Minibinder mutations against Stentor coeruleus programmed cell death protein 5

The site on programmed cell death protein 5 from Stentor coeruleus poses a problem of mixed chemistry. Its helices and an adjoining loop present methionines and other nonpolar side chains among amides and charges of both signs, so a binder has to cover greasy surface without stranding polar groups away from water. The binder here is a 94-residue helical minibinder. All structures and binding changes below are predictions from a computational model, and none has been observed in an experiment.

Target sequence: MEQFTNPEIKRMQEENAKAAEEQREMLLTQILTPQAKERLGRVALVKEEKAREVEKTLLTLAMNRQLPGKVSEDQLIAMLEKAETSQKSLKIVRRKGFDSDSDDLEGL

Starting binder: SSRRRSSRSRRNRRLYRRLFRRLKRLYRSIQRALRRMKKGGGSDEEEIEYLEQQVENIKILIDIAEDLNDGDLPQLQRIIRFARRLLRRLRARQ

This is the structural model for those sequences.
């Protein structure tokens, strides 16, 4: 990266960030029904952090090909409610989401 | 009126399949352009890794669209437009 000037590096970073956001939006549009997508947008206006957490979960599942079909509005609401009622959701994510998928012998 | 809906639906499915084949061809062109950019000794390894990630993300979008097979023309056209922009970026760096 030392061969690029500061304006060139900034332009490349802006281009990359814009492209990444566009791909995120395309993925979310593919994996959510239109109604679910609209609901998530409304939740993002009020509870931005919760919406971002659910988006990260959805994108991770999509990238790992663990979604059997589109996520409906009802399924999205259930995900949002689960995230709100479980203040210890960190334990659930660490124990269930990744360890069961990998099924690796980590020495345990 | 129901005949009009049925004819429009069949036309939309034919257009979707045609555009999907176009997208798959476009993806192959992107893969070739990425290989040429890497072979040309581009000195910016960080940018190469970023472009590789974008190419992989397009693969994921294509695979999901193929599995869904839902005829969503607007979404398919968005993916194609993004893929064209990515191909232009890759060719510009050759």
């Amino acid at each position: 990266m030392e061969q690029f000037t500061n304006p060139e590096i900034k332009r490349m970073q802006e281009e990359n960030a814009k492209a990444a956001e566009e791909q995120r939006e395309m993925l979310l549009t593919q994996i959510l029904t239109p109604q679910a997508k609209e609901r998530l947008g409304r939740v993002a206006l009020v509870k931005e952090e919760k919406a971002r957490e659910v988006e990260k979960t959805l994108l991770t599942l999509a990238m790992n090909r663990q979604l059997p079909g589109k996520v409906s509005e009802d399924q999205l609401i259930a995900m949002l409610e689960k995230a709100e009622t479980s203040q210890k959701s960190l334990k659930i994510v660490r124990r269930k989401g990744f360890d069961s998928d990998s099924d690796d012998l980590e020495g345990l | 009126s129901s005949r009009r809906r049925s004819s429009r639906s069949r036309r939309n499915r034919r257009l979707y399949r045609r555009l999907f084949r176009r997208l798959k061809r476009l993806y192959r062109s992107i893969q070739r352009a990425l290989r040429r950019m890497k072979k040309g000794g581009g000195s910016d390894e960080e940018e190469i890794e970023y472009l590789e990630q974008q190419v992989e993300n397009i693969k994921i979008l294509i695979d999901i669209a193929e599995d869904l097979n839902d005829g969503d023309l607007p979404q398919l056209q968005r993916i194609i437009r993004f893929a064209r922009r990515l191909l232009r970026r890759l060719r510009a760096r050759q």

The starting binder meets the target mainly through its second and third helices. Each mutant is built on, and compared with, the baseline, meaning the best design up to that point.

R89→P replaces an arginine in the binder's third helix that forms a salt bridge with target E15 and a hydrogen bond with target N16. In this binder, the mutation is predicted to reduce binding sharply. The model can no longer place the binder reliably. Proline offers neither the charge nor a backbone NH, so lost polar contacts and a disrupted helix could both contribute.

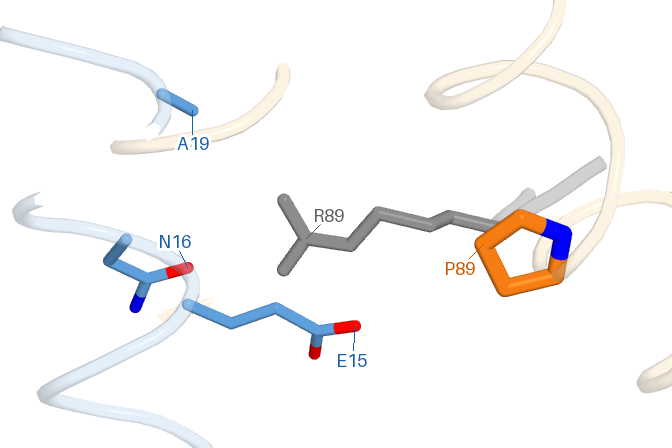
R89→P laid onto the earlier pose near target E15, N16 and A19, with the old side chain gray, the new one orange and target residues blue. The close-ups each come from a single predicted structure, whose polar contacts are dashed; the text goes by what most predictions agree on, which may be fewer bonds.

D44→P, Y50→F and L68→Q come together. Binder D44 sits in a loop with no lasting target contact, while in the second helix Y50 lies against target N16 and hydrogen-bonds to its backbone, and L68 rests on target K70. With these mutations, the binder is predicted to bind much less tightly. No dependable pose emerges, and this mutant alone cannot show which mutation is responsible.

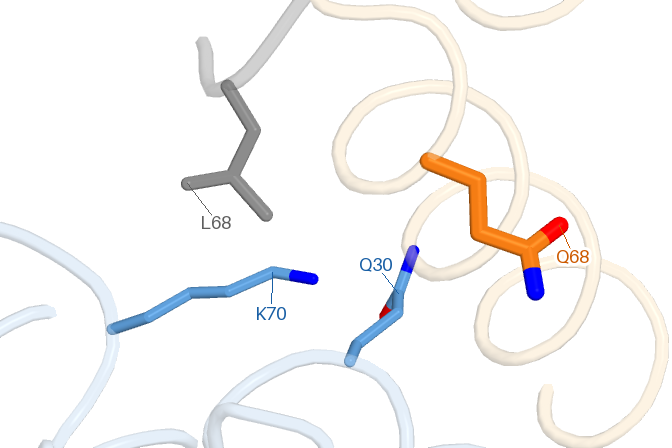
L68→Q laid onto the earlier pose, beside target Q30 and K70.

D44→P next appears alone, at that same loop position away from any steady contact. If it is introduced, binding is expected to weaken greatly. The pose is again uncertain, so this mutation could account for the preceding result by itself. Contacts do not explain the loss, though proline may restrict the loop leading into the second helix.

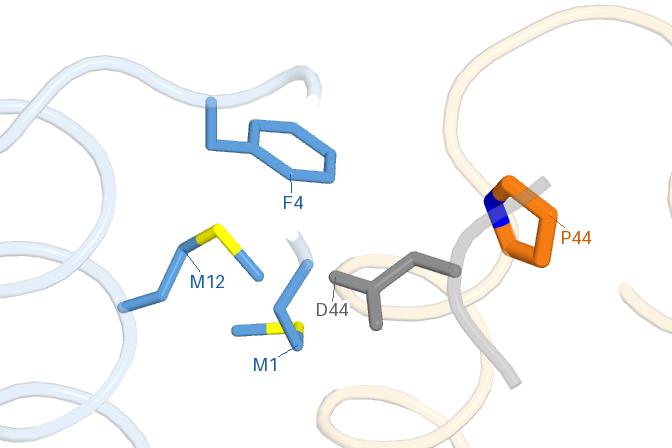
D44→P laid onto the earlier pose, with target M1, F4 and M12.

R93→N shortens an arginine at the end of the binder's third helix that only grazes target M12. The predicted effect on binding is strongly detrimental. The model finds no convincing placement, a much larger consequence than so marginal a contact explains.

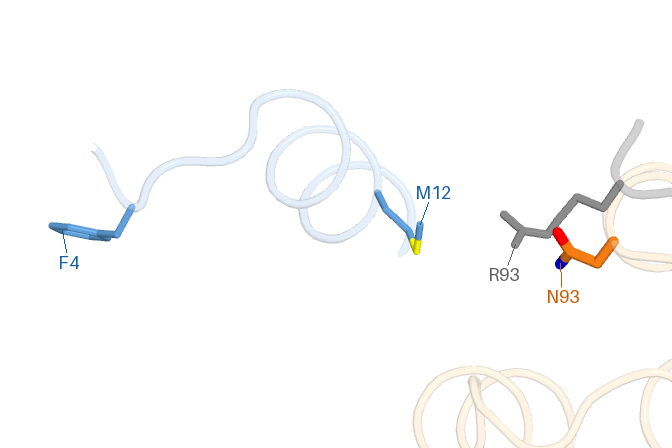
R93→N with target F4 and M12.

R93→H puts an imidazole ring in place of the same arginine at the edge of target M12. In this variant, the binder's modelled hold on the target is weaker. The histidine just brushes target F4, and the contacts again give no clear reason. The starting design remains the baseline.

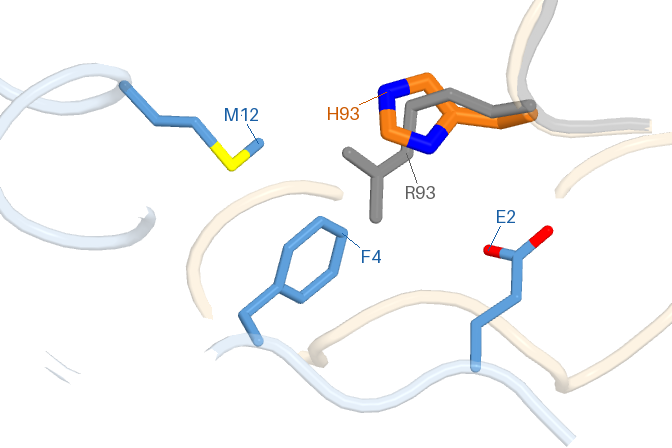
R93→H with target E2, F4 and M12, the old binder laid onto the new pose.

Y50→V removes the second-helix tyrosine that lies against target N16 and hydrogen-bonds to its backbone. The flag on this mutation is a predicted affinity gain, and it enters the baseline. Valine still touches N16, although the hydrogen bond is gone, as is a distant salt bridge between binder D70 and target K70. A compact side chain may let the helices sit together more easily, and the tyrosine's hydrogen bond appears dispensable.

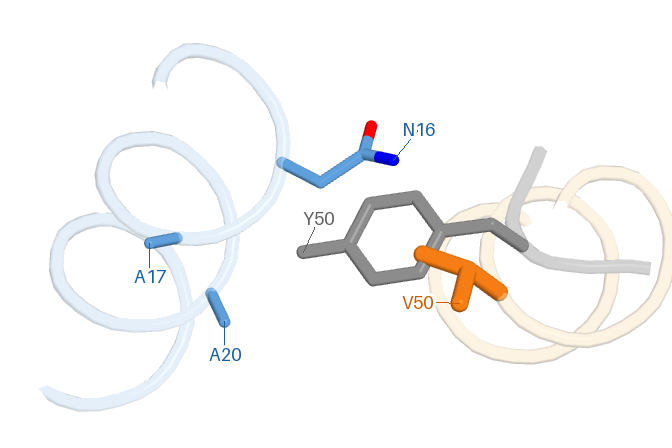
Y50→V with target N16, A17 and A20.

E47→D, Q54→G and D63→L all fall along the binder's second helix. E47 touches target M12 and hydrogen-bonds to target N16, Q54 lies against target Q23 with a hydrogen bond involving backbone, and D63 pairs with target R65. In this binder, the set is predicted to reduce binding severely. The binder adopts a different pose, with D47 and G54 only skimming target I9 and N16, respectively, and L63 against target M63. Removing several polar anchors probably loses the alignment of the helix, but their separate shares are unknown.

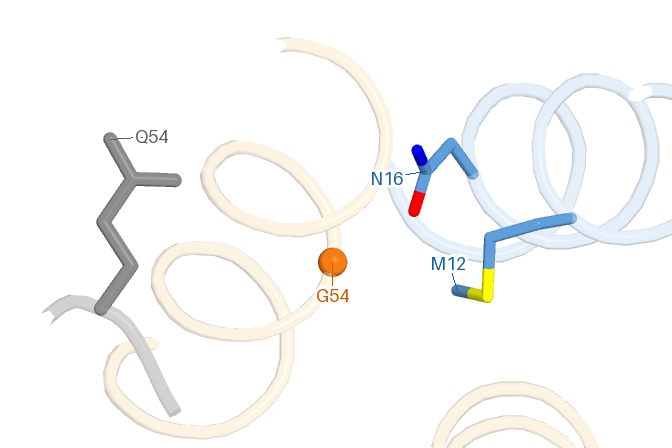
Q54→G with target M12 and N16, the old binder laid onto the new pose.

G42→S adds a small side chain at a binder loop position with no regular target contact. With it, the binder is predicted to bind about as tightly as before. Serine also stays clear of the target, which probably explains the indifference, and the baseline keeps glycine.

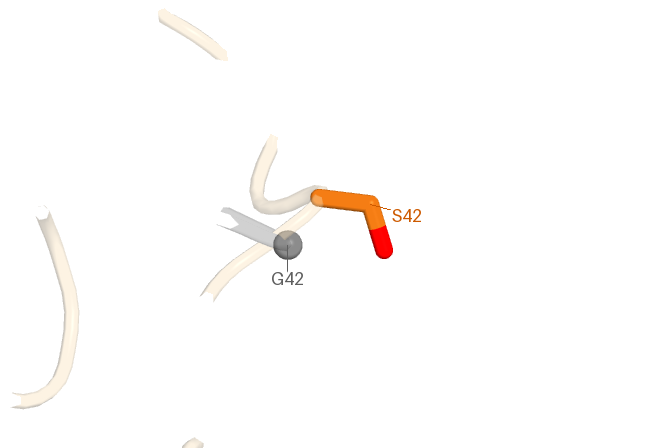
G42→S, with no target residue close enough to draw.

Q54→R changes the binder glutamine that nestles against target Q23 and hydrogen-bonds there. If it is introduced, binding is expected to weaken. Arginine lies against target A19 instead. Binder L61 picks up contact with Q23, but binder E47 loses its hydrogen bond to target N16 and binder Q75 leaves target T29. The longer, charged side chain seems a poor substitute for a neutral amide here.

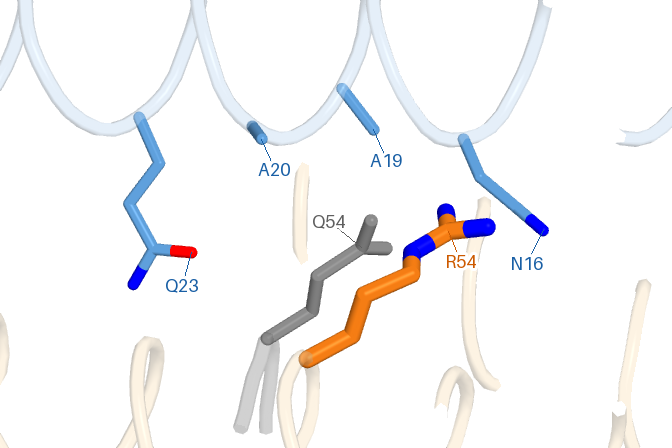
Q54→R with target N16, A19, A20 and Q23.

I60→L rearranges a second-helix side chain that rests on target M63. The computed effect on binding is favorable, and the mutation joins Y50→V in the baseline. Leucine keeps M63 and also reaches target L27. Moving the branch one carbon farther from the backbone likely fits this nonpolar patch better, and leucine is also the better helix former.

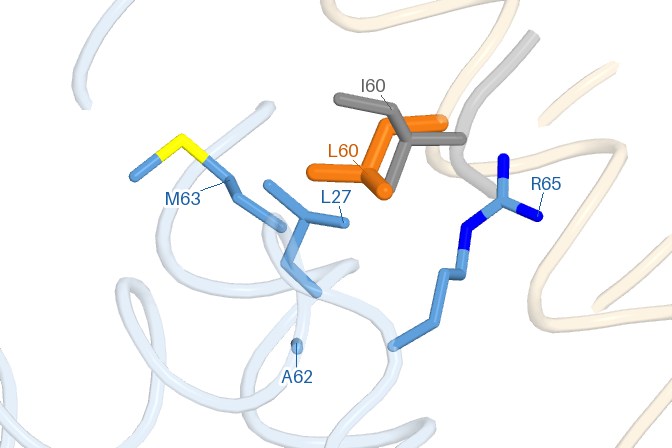
I60→L with target L27, A62, M63 and R65.

Q54→R returns on this updated baseline, where the glutamine still engages target Q23. In this variant, the predicted hold on the target is weaker. Arginine again settles on target A19. Binder D67 gains a salt bridge with target R65 and binder K59 moves away from that like charge, but binder R89 loses its bridge to target E15 and binder N69 leaves target Q30. Losing Q23 at position 54 is common to both arginine mutants, making it the likeliest cause.

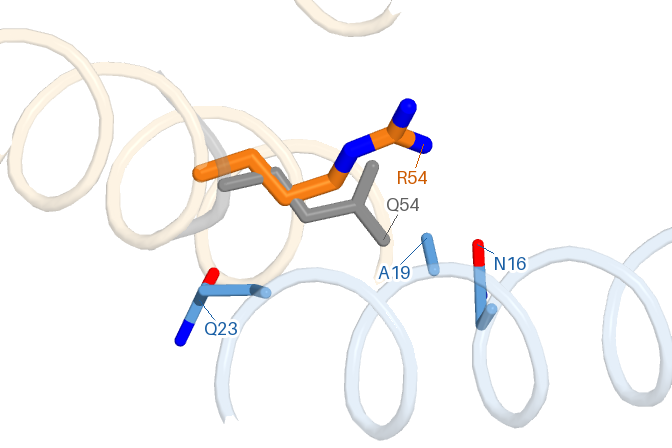
Q54→R with target N16, A19 and Q23.

E47→Q neutralizes the binder glutamate that touches target M12 and hydrogen-bonds to target N16. The flag here is a predicted affinity loss. Glutamine keeps M12 but loses the hydrogen bond. Binder R89 and N69 also give up their contacts with target E15 and Q30, despite gains between binder N57 and target L27 and between binder D67 and target R65. A carboxylate is probably the better acceptor for the N16 amide.

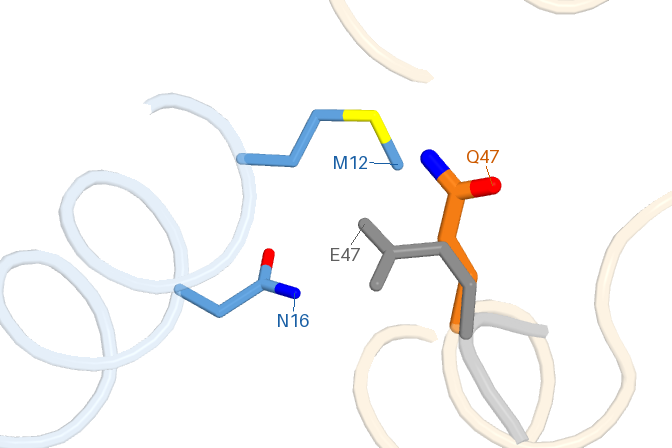
E47→Q with target M12 and N16.

R85→L replaces the third-helix arginine that forms a salt bridge with target E22. In this binder, the mutation is predicted to reduce binding. Leucine finds no lasting partner on the target. Contacts shuffle elsewhere, with binder D67 pairing with target R65 and binder L68 taking over from N69 at target Q30. The likely cost is the lost charge pair, which a shorter, nonpolar side chain cannot replace.

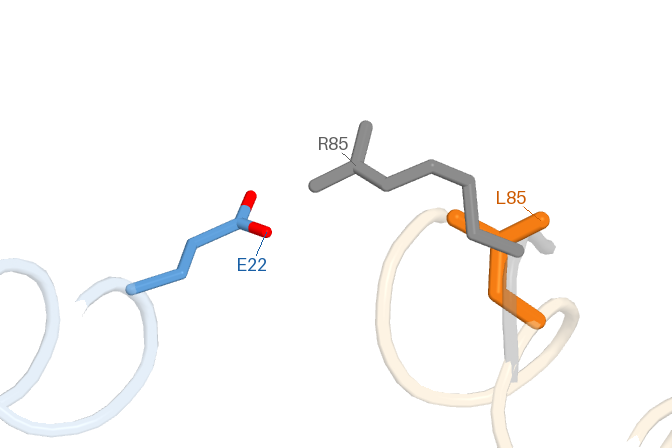
R85→L with target E22.

L15→E, I64→L and Q75→L alter all three binder helices. L15 has no steady target contact, I64 touches target Q30 and I31, and Q75 lies against Q30 while hydrogen-bonding to the backbone of target M26. With these mutations, the binder is predicted to bind more tightly, and all three enter the baseline. Binder E15 stays off the target, L64 adds target A62, and L75 trades the hydrogen bond for packing across target M26, T29 and Q30. Binder I79 now reaches M26 and binder D70 regains its salt bridge with target K70, while binder N69 leaves Q30. Broader nonpolar coverage is a plausible reason, though no single mutation can be credited.

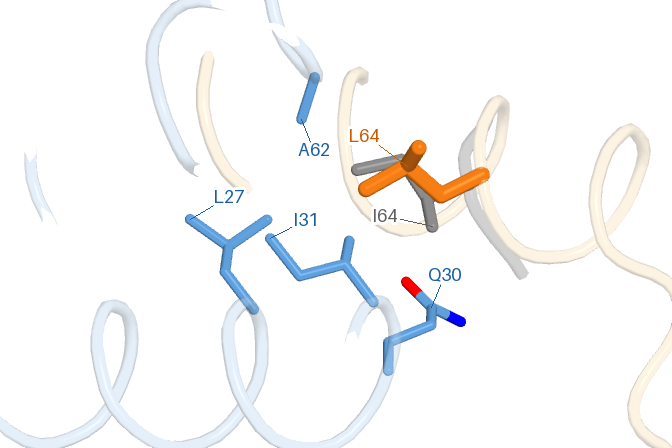
I64→L with target L27, Q30, I31 and A62.

G42→S is tested on this baseline too, with the loop glycine still out of contact. If it is introduced, binding is expected to stay about the same. Serine again gains no target partner, consistent with a position outside the interface, and it is not kept.

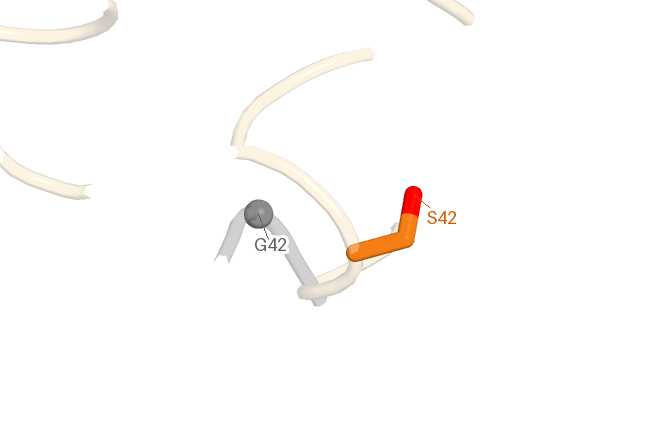
G42→S, with no target residue within drawing range.

R93→F puts an aromatic ring where the binder's arginine grazes target M12. The predicted effect on binding is roughly neutral, and arginine stays. Phenylalanine makes no consistent contact. A positive charge is apparently unnecessary on this baseline, and the contacts leave unexplained why asparagine and histidine fare worse on the starting design.

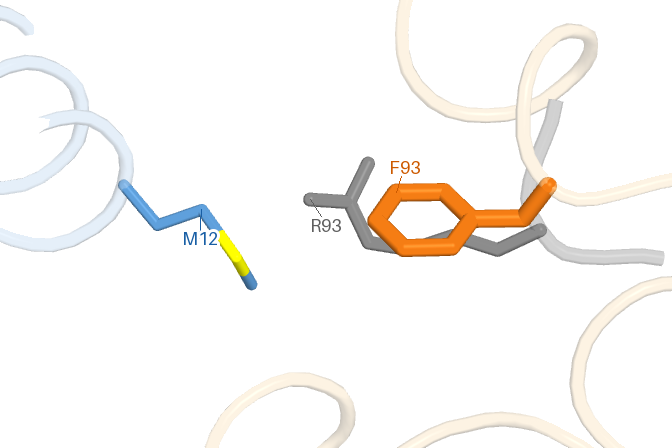
R93→F with target M12.

L68→Q, D70→T and L76→A cluster around the turn between the binder's second and third helices. L68 rests on target Q30 and G69, D70 forms a salt bridge with target K70, and L76 has no steady target contact. In this variant, the computed hold on the target is weaker. Q68 hydrogen-bonds to the backbone of Q30, while T70 and A76 stay off the target. Binder N57 and L60 gain target L27 and A62, respectively, but binder L75 loses target T29 and I79 loses target M26. Reduced packing and the missing charge pair may outweigh the gains, although the mutations cannot be separated.

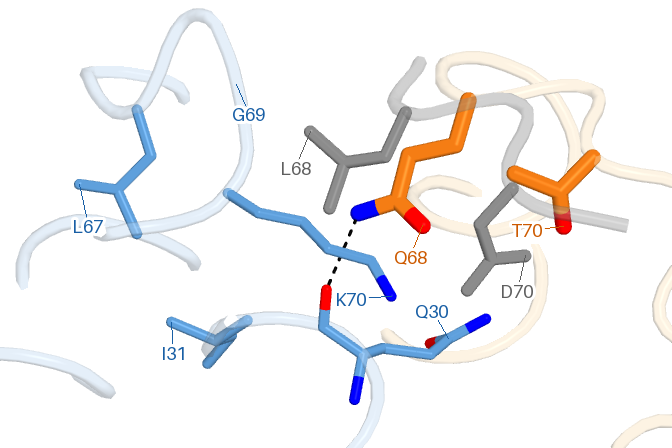
L68→Q and D70→T with target Q30, I31, L67, G69 and K70.

D72→L makes a nonpolar residue of a binder loop aspartate that only brushes target T29. The flag on it is a large predicted affinity loss. Leucine lodges against target L27 and Q30 and the pose shifts, costing binder L61 its backbone hydrogen bond with Q30 and binder D70 its packing against target K70. The leucine may compete for a patch that other binder residues already cover, pulling the binder out of position.

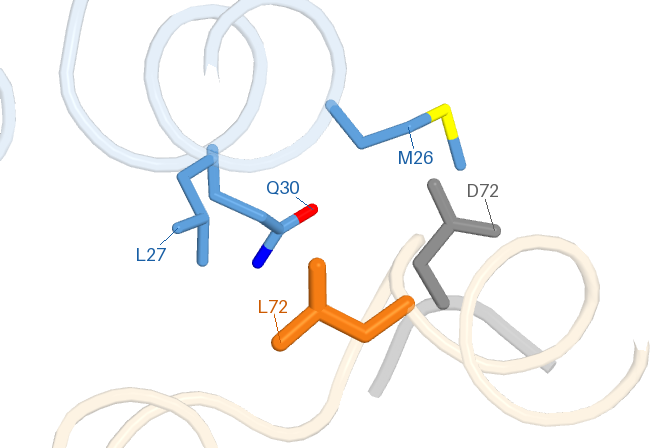
D72→L with target M26, L27 and Q30, the old binder laid onto the new pose.

The best design overall carries L15→E, Y50→V, I60→L, I64→L and Q75→L. It is predicted to bind far better than the starting binder, and its interface is modelled with confidence.

Final binder: SSRRRSSRSRRNRREYRRLFRRLKRLYRSIQRALRRMKKGGGSDEEEIEVLEQQVENIKLLIDLAEDLNDGDLPLLQRIIRFARRLLRRLRARQ

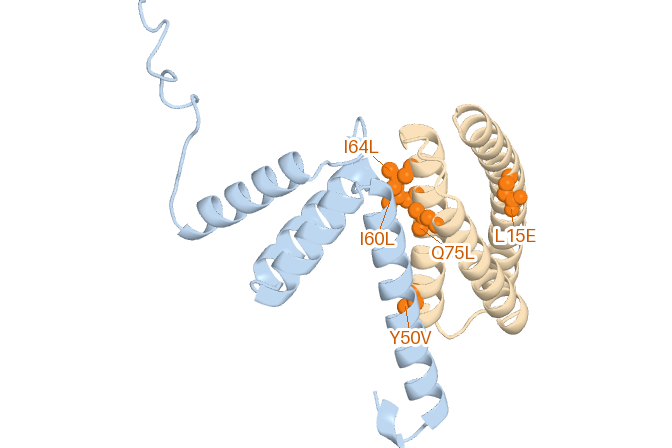
The final complex, with the target pale blue, the binder pale orange and side chains that differ from the start as orange spheres.

The predictions favor a nonpolar center held in place by polar contacts. Binder leucines at 60, 61, 64, 68 and 75 cover the target surface around M26, L27, Q30, I31, A62 and M63, with binder R78, I79 and F82 also against M26 and F82 extending to target A19, E22 and Q23. Binder position 50 does better with a compact valine than with tyrosine beside target N16.

Around that center, the modelled interface favors binder E47 and R89 hydrogen-bonding to target N16, the amides of binder Q54 and N57 at target Q23, and binder R85 opposite target E22. Binder D63 and D70 pair with target R65 and K70, though neither is mutated on its own. The predictions argue against proline at binder 44 or 89, glutamine at 47, arginine at 54, asparagine or histidine at 93, and leucine at 72 or 85, where it disturbs the pose or replaces a salt bridge.